Editing an antibody against UPF0235 protein A2731_00670

The target was UPF0235 protein A2731_00670, a small protein from the bacterial candidate phyla, and the binder was an antibody Fv.

Target sequence, possibly one domain of the protein: MTKDILIKVTPGASRDKIIEETENYLKIKIKATPTKGRANKALIKFLAEKYKIPASQIEIIKGLTSRNKLVRIYFI

Starting heavy and light variable domains: VH: EVQLVQSGGGLVKPGGSLRLSCAASGITLSNYGMSWVRQAPGKGLEWVSVIERRGNTDYADSVKGRFTISRDNSKNTLYLQMNSLRAEDTAVYYCARDEYDKETDKYKAYWGQGTLVTVSS VL: DIQMTQSPSSLSASVGDRVTITCRASQSPIDFLNWYQQKPGKAPKLLIYAASKLQSGVPSRFSGSGSETEFTLTISSLHPDDFATYYCQQSWGSGRWTFGQGTKVEIK

A model of the two together, with the target as the first chain:
């Protein structure tokens, strides 16, 4: 079972937080990082904690270098 | 160079079955999401099915329960098994790679040449 | 599912004309929106990805614009090679794609 979520990531926050959430969309602020690879890891960690699942069950399937990301969550 | 070469179409009676094939060269299919898209004569494009990198699948409501997408990684080939065929399944069927390449973060579309399926009594 | 409504369904135009095709989404695909060109008997060809980005090898007379739920494909000066059918497509990854109904661009 999987769920796809559109995520708009806004950098520049002092803390990670959700700005808007609907069934299939999240707008979030991520604490600023110097590289996109680190921002993506921070996003995956945030979602893993939010959904209480291992990070291995979260995949950015599109938009690795974009603020607009398609993320797939695998529920076992 | 990347090629998607399709085969397996033809004429079949209602209630019959066909298996479509899409053989890839120049890419490893299991690294990408792969889709089937169909186009009835004189009509627009309609998404049919997807198989994702990790193997999960999804289907359009119109074909769910009748069609099965799969791939054989040893043959680098995508399949669409079509059962309980109906006249409205008559279309040209395309296989297509997901246009987004996760490894390079680049976009490029790859489509097969299309295979005609005709369902007629 | 995100429904894509495309207008017009067809248009007639002359070489050199500016052509505009509109696509509306039932909910925002953000910028996961593609434009395809298709000629009879051929597979669709990607023109625009991520709403506004021009695919490699596509002439600069093609452009995409729009945001939220309304998107536009523009051909600034129509060439004979541009008579074809055009489709918008929401590209929600490799998931459940949906296409507009198509716009046939014909020679006047």
């Amino acid at each position: 079972m999987t769920k796809d979520i559109l995520i708009k990531v806004t950098p520049g926050a002092s803390r990670d937080k959700i700005i808007e959430e609907t069934e299939n969309y999240l707008k979030i602020k991520i604490k600023a990082t110097p590289t996109k690879g680190r921002a993506n890891k921070a996003l995956i960690k945030f979602l893993a904690e939010k959904y209480k699942i291992p990070a291995s069950q979260i995949e950015i399937i599109k938009g690795l270098t974009s603020r607009n990301k398609l993320v797939r969550i695998y529920f076992i | 160079e990347v090629q998607l070469v399709q085969s397996g179409g033809g004429l079949v009676k209602p209630g019959g079955s066909l298996r479509l094939s899409c053989a890839a060269s120049g890419i490893t299919l299991s690294n990408y999401g792969m889709s089937w898209v169909r186009q009835a004569p004189g009509k627009g494009l309609e998404w049919v099915s997807v198989i994702e990198r990790r193997g999960n699948t999804d289907y359009a409501d119109s074909v769910k329960g009748r069609f099965t997408i799969s791939r054989d990684n040893s043959k680098n080939t995508l399949y669409l098994q079509m059962n309980s065929l109906r006249a409205e399944d008559t279309a040209v069927y395309y296989c297509a790679r997901d246009e987004y390449d996760k490894e390079t973060d680049k976009y490029k579309a790859y489509w097969g040449q299309g295979t005609l399926v005709t369902v007629s009594s | 599912d995100i429904q894509m409504t495309q207008s017009p369904s067809s248009l007639s135009a002359s070489v050199g004309d500016r052509v505009t095709i509109t696509c509306r989404a039932s909910q925002s695909p953000i910028d996961f929106l593609n434009w395809y060109q298709q000629k009879p008997g051929k597979a669709p060809k990607l023109l625009i990805y991520a709403a506004s980005k021009l695919q490699s090898g596509v002439p600069s007379r093609f452009s995409g614009s729009g945001s939220e739920t309304e998107f536009t494909l523009t051909i600034s000066s129509l060439h004979p090679d541009d008579f074809a059918t055009y489709y918008c497509q929401q590209s929600w990854g490799s998931g459940r794609w949906t296409f507009g109904q198509g716009t046939k661009v014909e020679i006047k």

The site lay mostly on strands, which carried L6, Y25, E59, K62, N68, L70 and R72, with L64 and T65 on a loop. Binder residues take the prefix H: or L: for heavy or light chain, numbered sequentially along each rather than by an antibody scheme. Anything without a prefix belongs to the target.

Every structure and outcome here was computed, and none was confirmed by experiment. Each trial edited the baseline, meaning the best design up to that point, and was compared with it.

Trial 1. We began with L:D31N and L:S91T. L:D31, in CDR-L1, lay against N68 and hydrogen-bonded to it, while L:S91, in CDR-L3, hydrogen-bonded to K62. The predicted verdict was destabilizing for binding, and the baseline stood. The variant could not be placed reliably on the target. Losing a negative charge near several target lysines may have hurt, or threonine's extra methyl may have crowded K62.

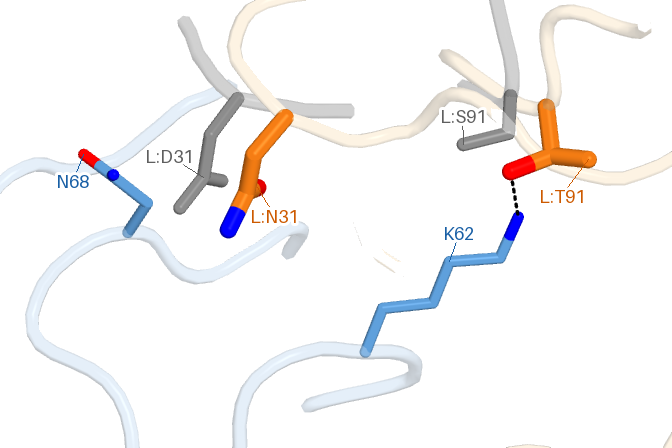
L:S91T and L:D31N are shown with K62 and N68, with old side chains in gray, new ones in orange and target residues in blue. Here and below, any dashes link polar atoms that lie close in one sampled model; the text goes by what most predictions agree on, which may be fewer bonds.

Trial 2. Next came L:I30L and L:G93I. L:I30 rested against L6, Y25 and N68, and L:G93 only grazed I61, K62 and L70. With these edits in place, the binder was predicted to outperform the baseline, and both were carried forward. The leucine kept the same partners, and the new isoleucine merely brushed D4. The contacts did little to explain the gain, though a better fit at L:30 or a stiffer CDR-L3 was plausible.

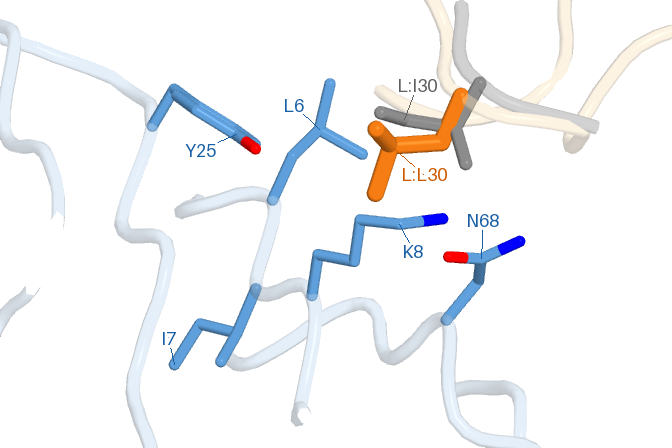
L:I30L is shown with L6, I7, K8, Y25 and N68.

Trial 3. On the heavy chain, H:E52V was paired with H:D105S. H:E52, in CDR-H2, formed a salt bridge with R72, and H:D105, in CDR-H3, sat against T65 and hydrogen-bonded to it, backbone included. Predicted affinity worsened sharply, so neither edit was kept. No dependable binding arrangement emerged. Two carboxylates had gone at once, and either loss could have mattered; serine may have been too short to hold T65 as aspartate did.

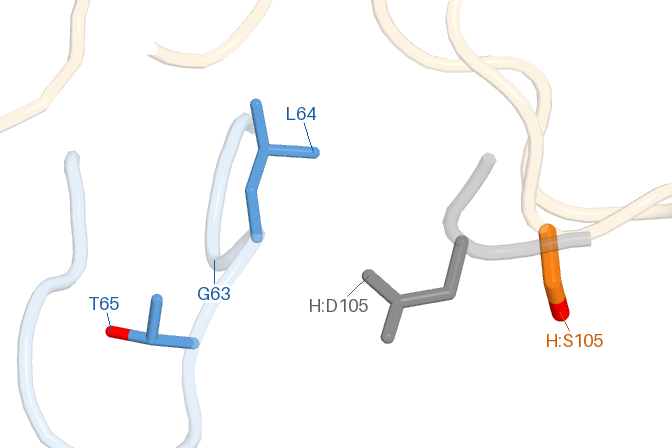
H:D105S is shown with G63, L64 and T65.

Trial 4. H:D105W and L:F32W each introduced a tryptophan. H:D105 held T65, and the ring of L:F32 nestled among L6, K62, N68, K69 and L70. When these edits were introduced, the modelled complex was much weaker, and they were dropped. Its geometry was too uncertain to read. The larger ring may have overfilled the space at L:32, while tryptophan at H:105 could not accept hydrogen bonds as a carboxylate does.

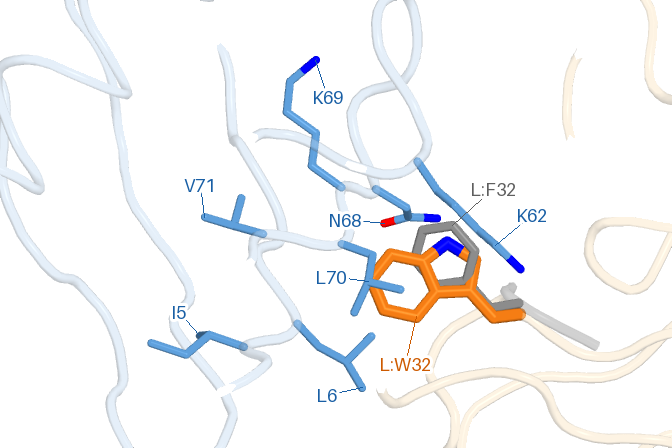
L:F32W, with the variant laid onto the earlier design's pose, is shown with I5, L6, K62, N68, K69, L70 and V71.

Trial 5. L:L30I restored the starting residue beside L6, Y25 and N68, and L:F32S replaced the ring lying between L6, K62 and L70. The computed verdict was strongly destabilizing, and the baseline stayed. No trustworthy pose was found. Since the starting design had docked with isoleucine at L:30, suspicion fell mainly on the small, polar serine, which would leave a greasy patch uncovered.

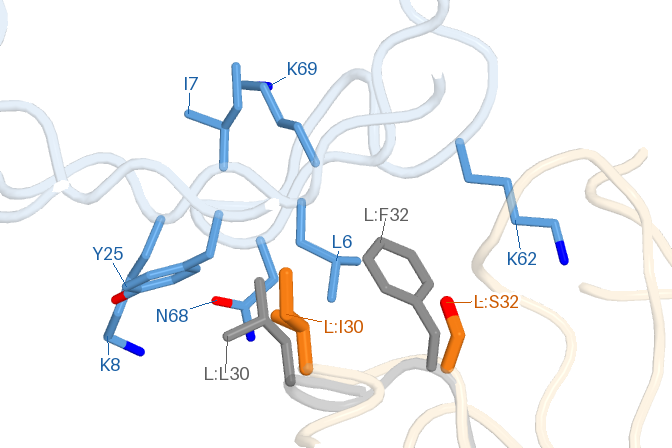
L:L30I and L:F32S, with the variant laid onto the earlier design's pose, are shown with L6, I7, K8, Y25, K62, N68 and K69.

Trial 6. Here the edits were H:N56F and H:D105E. H:N56 made only glancing contact with R72, whereas H:D105 was hydrogen-bonded to T65. With this pair, the binder was predicted to fall far below the baseline, and both were discarded. Its placement was unresolved. Glutamate preserved the charge but added a carbon, so reach might matter at T65, although the bulky phenylalanine could equally have been responsible.

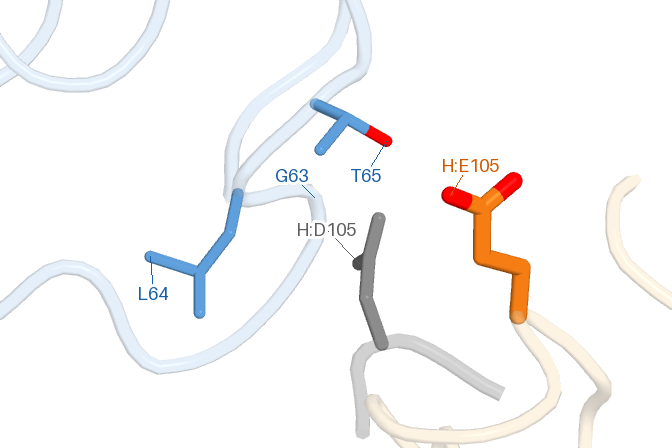
H:D105E, with the variant laid onto the earlier design's pose, is shown with G63, L64 and T65.

Trial 7. H:Y100A came with L:S94R. H:Y100, in CDR-H3, lay across I61 and K62 and hydrogen-bonded to the backbone of G63 and L64. L:S94 used its own backbone to bond with D4 and R72. Expected affinity dropped steeply, and the baseline was unchanged. The antibody found no convincing position. Alanine could supply neither tyrosine's broad surface nor its hydroxyl, and an arginine near R72 may have added repulsion.

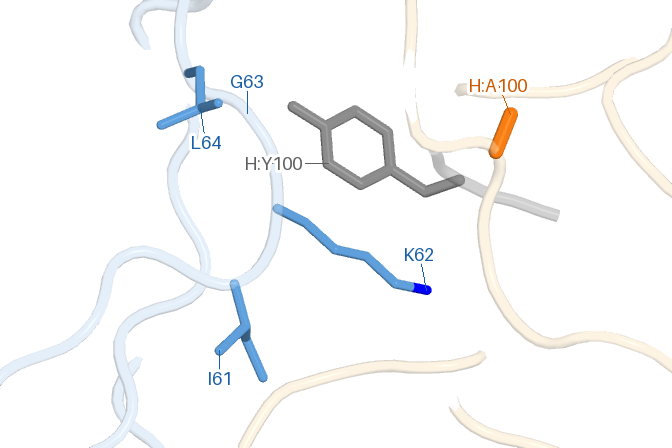
H:Y100A, with the variant laid onto the earlier design's pose, is shown with I61, K62, G63 and L64.

Trial 8. This trial combined H:Y100L, H:K102V and L:I93N. H:Y100 spanned I61 to L64, H:K102 paired with E59 and leaned on L64, and L:I93 skimmed D4. The resulting complex was predicted to be far weaker, and all three edits were set aside. The new contacts could not be established. Leucine offered a hydrophobic surface without a hydroxyl, and valine removed the charge facing E59, but the cost could not be assigned to any single edit.

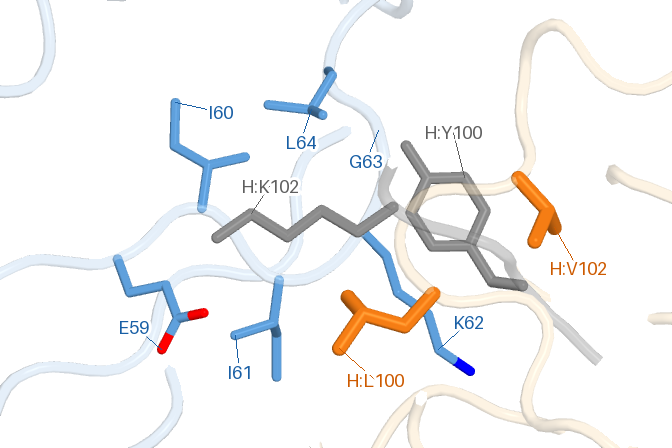
H:Y100L and H:K102V are shown with E59, I60, I61, K62, G63 and L64.

Trial 9. In CDR-L3, L:W92F was combined with L:S94N. L:W92 pressed against L6, N24 and L70, and the backbone of L:S94 bonded with D4 and R72. The predicted verdict was stabilizing for binding, and this became the baseline. The phenylalanine touched D4 and L70 only lightly, the asparagine kept just the backbone bond to D4, and H:K102 now also lay against E59. With the edited residues touching less, the gain had no obvious explanation; perhaps the smaller ring let the antibody settle more comfortably.

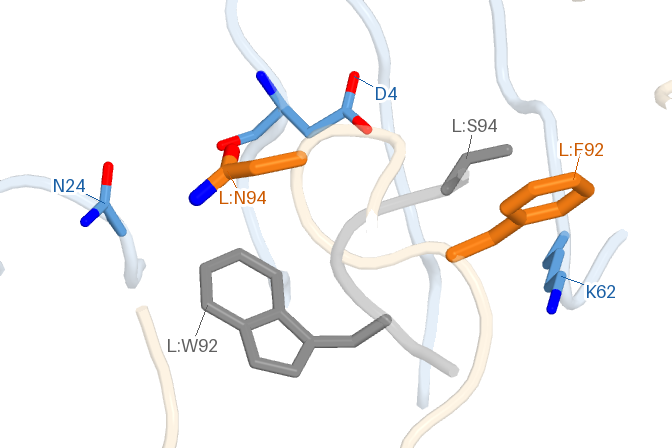
L:W92F and L:S94N, with the old binder laid onto the new pose, are shown with D4, N24 and K62.

Trial 10. H:Y100S, L:F32L and L:F92I each replaced an aromatic ring. H:Y100 covered I61 and K62, L:F32 sat among L6, K62, N68, K69 and L70, and L:F92 grazed D4 and L70. With these in place, the binder was expected to underperform the baseline badly, so none was retained. The pose shifted: the serine hardly reached L64 and T65, the leucine moved to S66 and N68, and the isoleucine met L6, K69 and L70. H:R53 and H:R54 gained contacts, but the salt bridges from H:E99 to K62 and H:K102 to E59 disappeared. Together, the rings had probably helped hold the antibody in register.

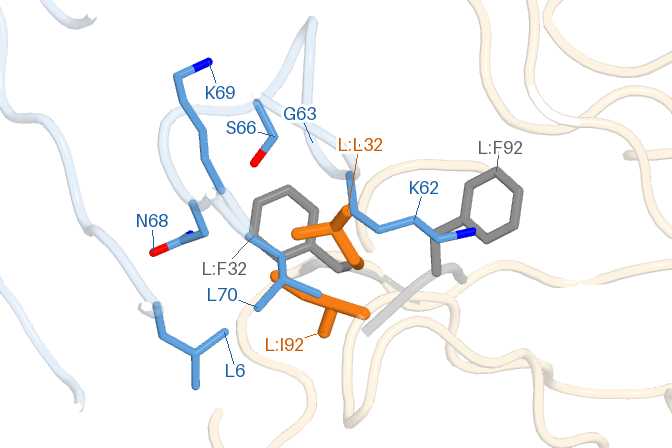
L:F32L and L:F92I, with the old binder laid onto the new pose, are shown with L6, K62, G63, S66, N68, K69 and L70.

Trial 11. H:E99D shortened a CDR-H3 residue that formed a salt bridge with K62, and L:F32L again replaced the ring beside L6, K62, N68, K69 and L70. Predicted affinity worsened, and the baseline held. The aspartate kept the salt bridge, but the leucine made only faint contact with L6 and L70. That pointed to L:32 as the likelier cause, suggesting that the spot needed phenylalanine's size and flat shape as well as its hydrophobicity.

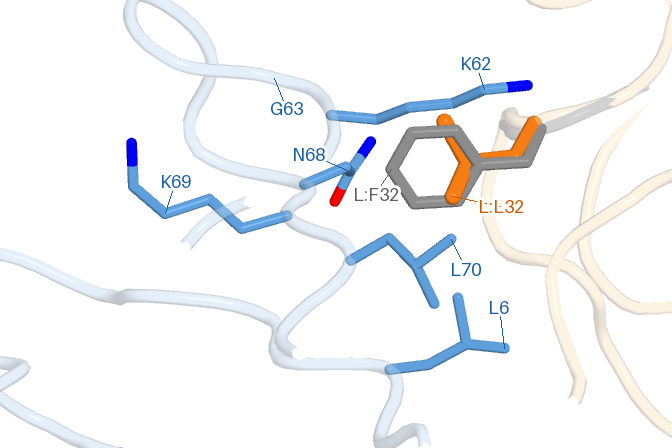
L:F32L is shown with L6, K62, G63, N68, K69 and L70.

Trial 12. Then came H:R54Y and L:L30W. H:R54, in CDR-H2, formed a salt bridge with E59 and lay against Y74, hydrogen-bonding to it. L:L30 touched L6, I7, Y25 and N68. When both edits were introduced, the computed complex was much weaker, and neither went forward. There was no reliable docking to inspect. Tyrosine gave up the charge facing E59, and tryptophan may have been too large for a spot that had accommodated leucine and isoleucine.

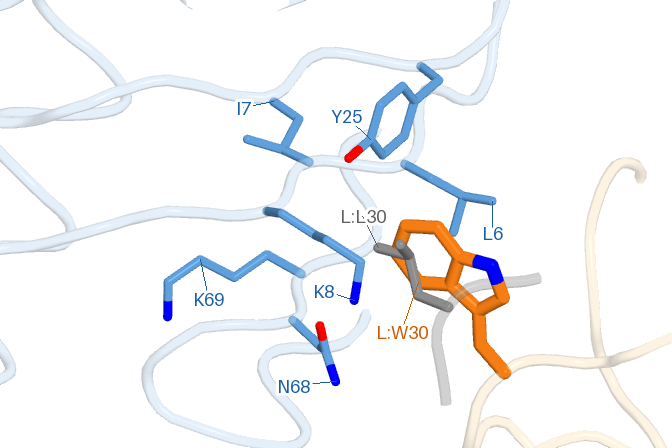
L:L30W is shown with L6, I7, K8, Y25, N68 and K69.

Trial 13. H:K102V returned, this time with L:I93L. H:K102 lay along E59 and formed a salt bridge with it, while L:I93 just brushed D4 and L70. The modelled verdict was heavily destabilizing, leaving the baseline in place. The pose was again uncertain. As the light-chain edit was conservative and peripheral, losing the long, charged lysine seemed the likelier cause, though both trials with this valine had also changed L:93.

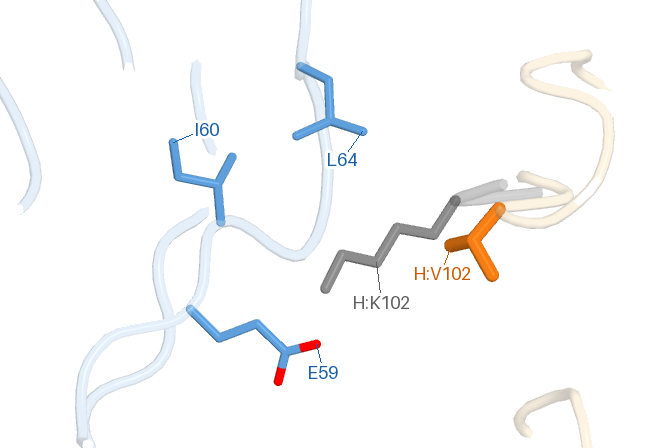
H:K102V, with the variant laid onto the earlier design's pose, is shown with E59, I60 and L64.

Trial 14. H:Y100Q was paired with L:D31S. H:Y100 rested on I61 and K62 and bonded to the backbone of G63 and L64, and L:D31 lay against N68 and bonded to it. With these edits, the binder was predicted to trail the baseline by a wide margin, and they were dropped. Glutamine kept K62 and G63 but lost I61 and L64, and serine kept only the hydrogen bond to N68. H:K102 gained contact with L64, while the salt bridges from H:R54 to E59 and H:E99 to K62 vanished. Hydrogen bonding apparently could not replace the surface that the original side chains had covered.

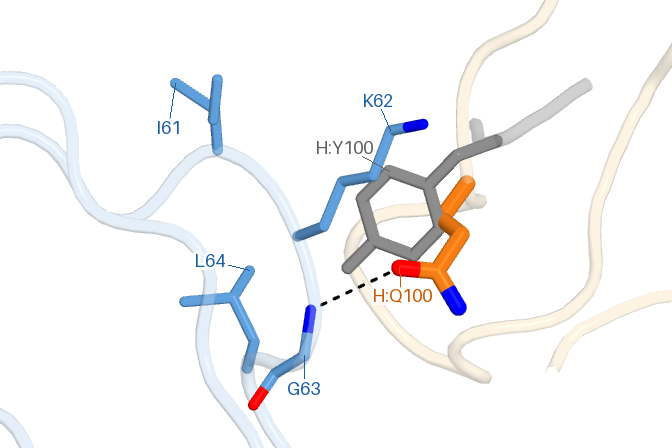
H:Y100Q is shown with I61, K62, G63 and L64.

Trial 15. The edits were H:E52L, H:Y107D and H:A109T. H:E52 formed a salt bridge with R72, H:Y107 only skimmed K62, and H:A109 had no steady contact. Predicted affinity improved, and all three were kept. The leucine lay against T2 and R72, the aspartate formed a salt bridge with K62, and the threonine still had no steady partner. H:N56 reached T2, H:Y100 settled against L64, and H:R54 bonded to the backbone of S56. Meanwhile, H:E99 lost its bridge to K62, H:R54 lost its bridge to E59, and H:K102 no longer lay along E59. Leucine's packing and the new acid beside K62 may have outweighed those losses. Evidently H:52 did not need a charge, so the result with valine in trial 3 might have reflected its shorter reach or the accompanying H:D105S.

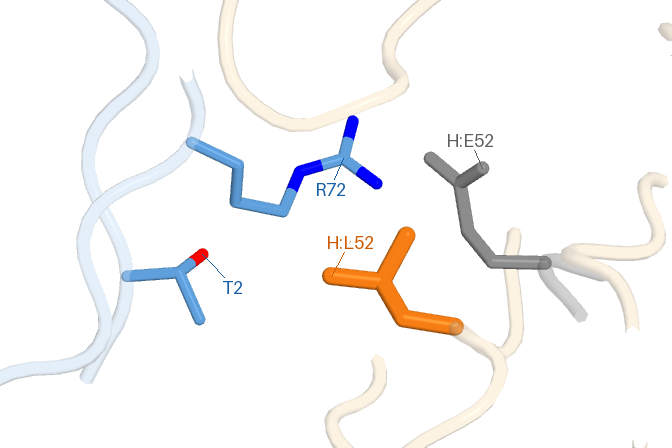
H:E52L is shown with T2 and R72.

That design was the best overall, carrying H:E52L, H:Y107D, H:A109T, L:I30L, L:W92F, L:G93I and L:S94N. It was predicted to bind far better than the start, with moderate confidence in the interface.

Final sequence: VH: EVQLVQSGGGLVKPGGSLRLSCAASGITLSNYGMSWVRQAPGKGLEWVSVILRRGNTDYADSVKGRFTISRDNSKNTLYLQMNSLRAEDTAVYYCARDEYDKETDKDKTYWGQGTLVTVSS VL: DIQMTQSPSSLSASVGDRVTITCRASQSPLDFLNWYQQKPGKAPKLLIYAASKLQSGVPSRFSGSGSETEFTLTISSLHPDDFATYYCQQSFINGRWTFGQGTKVEIK

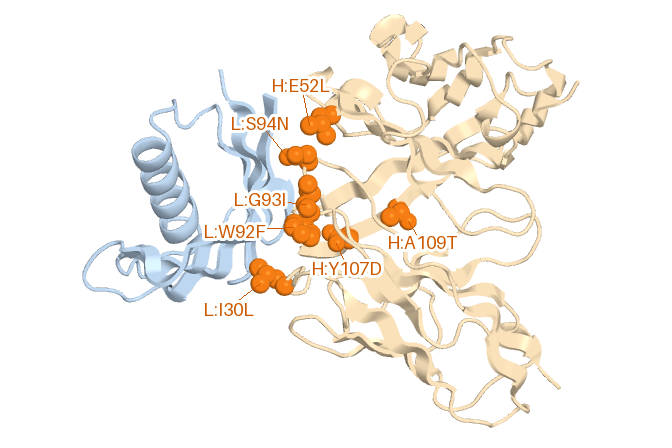
The whole final complex is shown with the target in pale blue, the binder in pale orange and side chains that differ from the start as orange spheres.

So what did this target want? Edits always came in groups, which made each preference an inference. The predictions favored phenylalanine at L:32 against L6, K62 and L70, and tyrosine at H:100, covering I61 and K62 while bonding to the loop backbone. Around these, they favored moderately sized hydrophobic side chains: leucine at L:30 beside Y25, phenylalanine at L:92 beside L6 and L70, and leucine at H:52 beside T2 and R72.

Among the polar contacts, they favored acids near K62, finally H:D98 and H:D107, and short carboxylates at H:105 for T65 and L:31 for N68. They also favored keeping the long basic residues: H:R53 facing E59, H:R54 against Y74, and H:K102, which ended beside L64. The predictions argued against replacing L:F32, H:Y100 or H:D105, even with similar residues, and against putting tryptophan at L:30 or valine at H:102.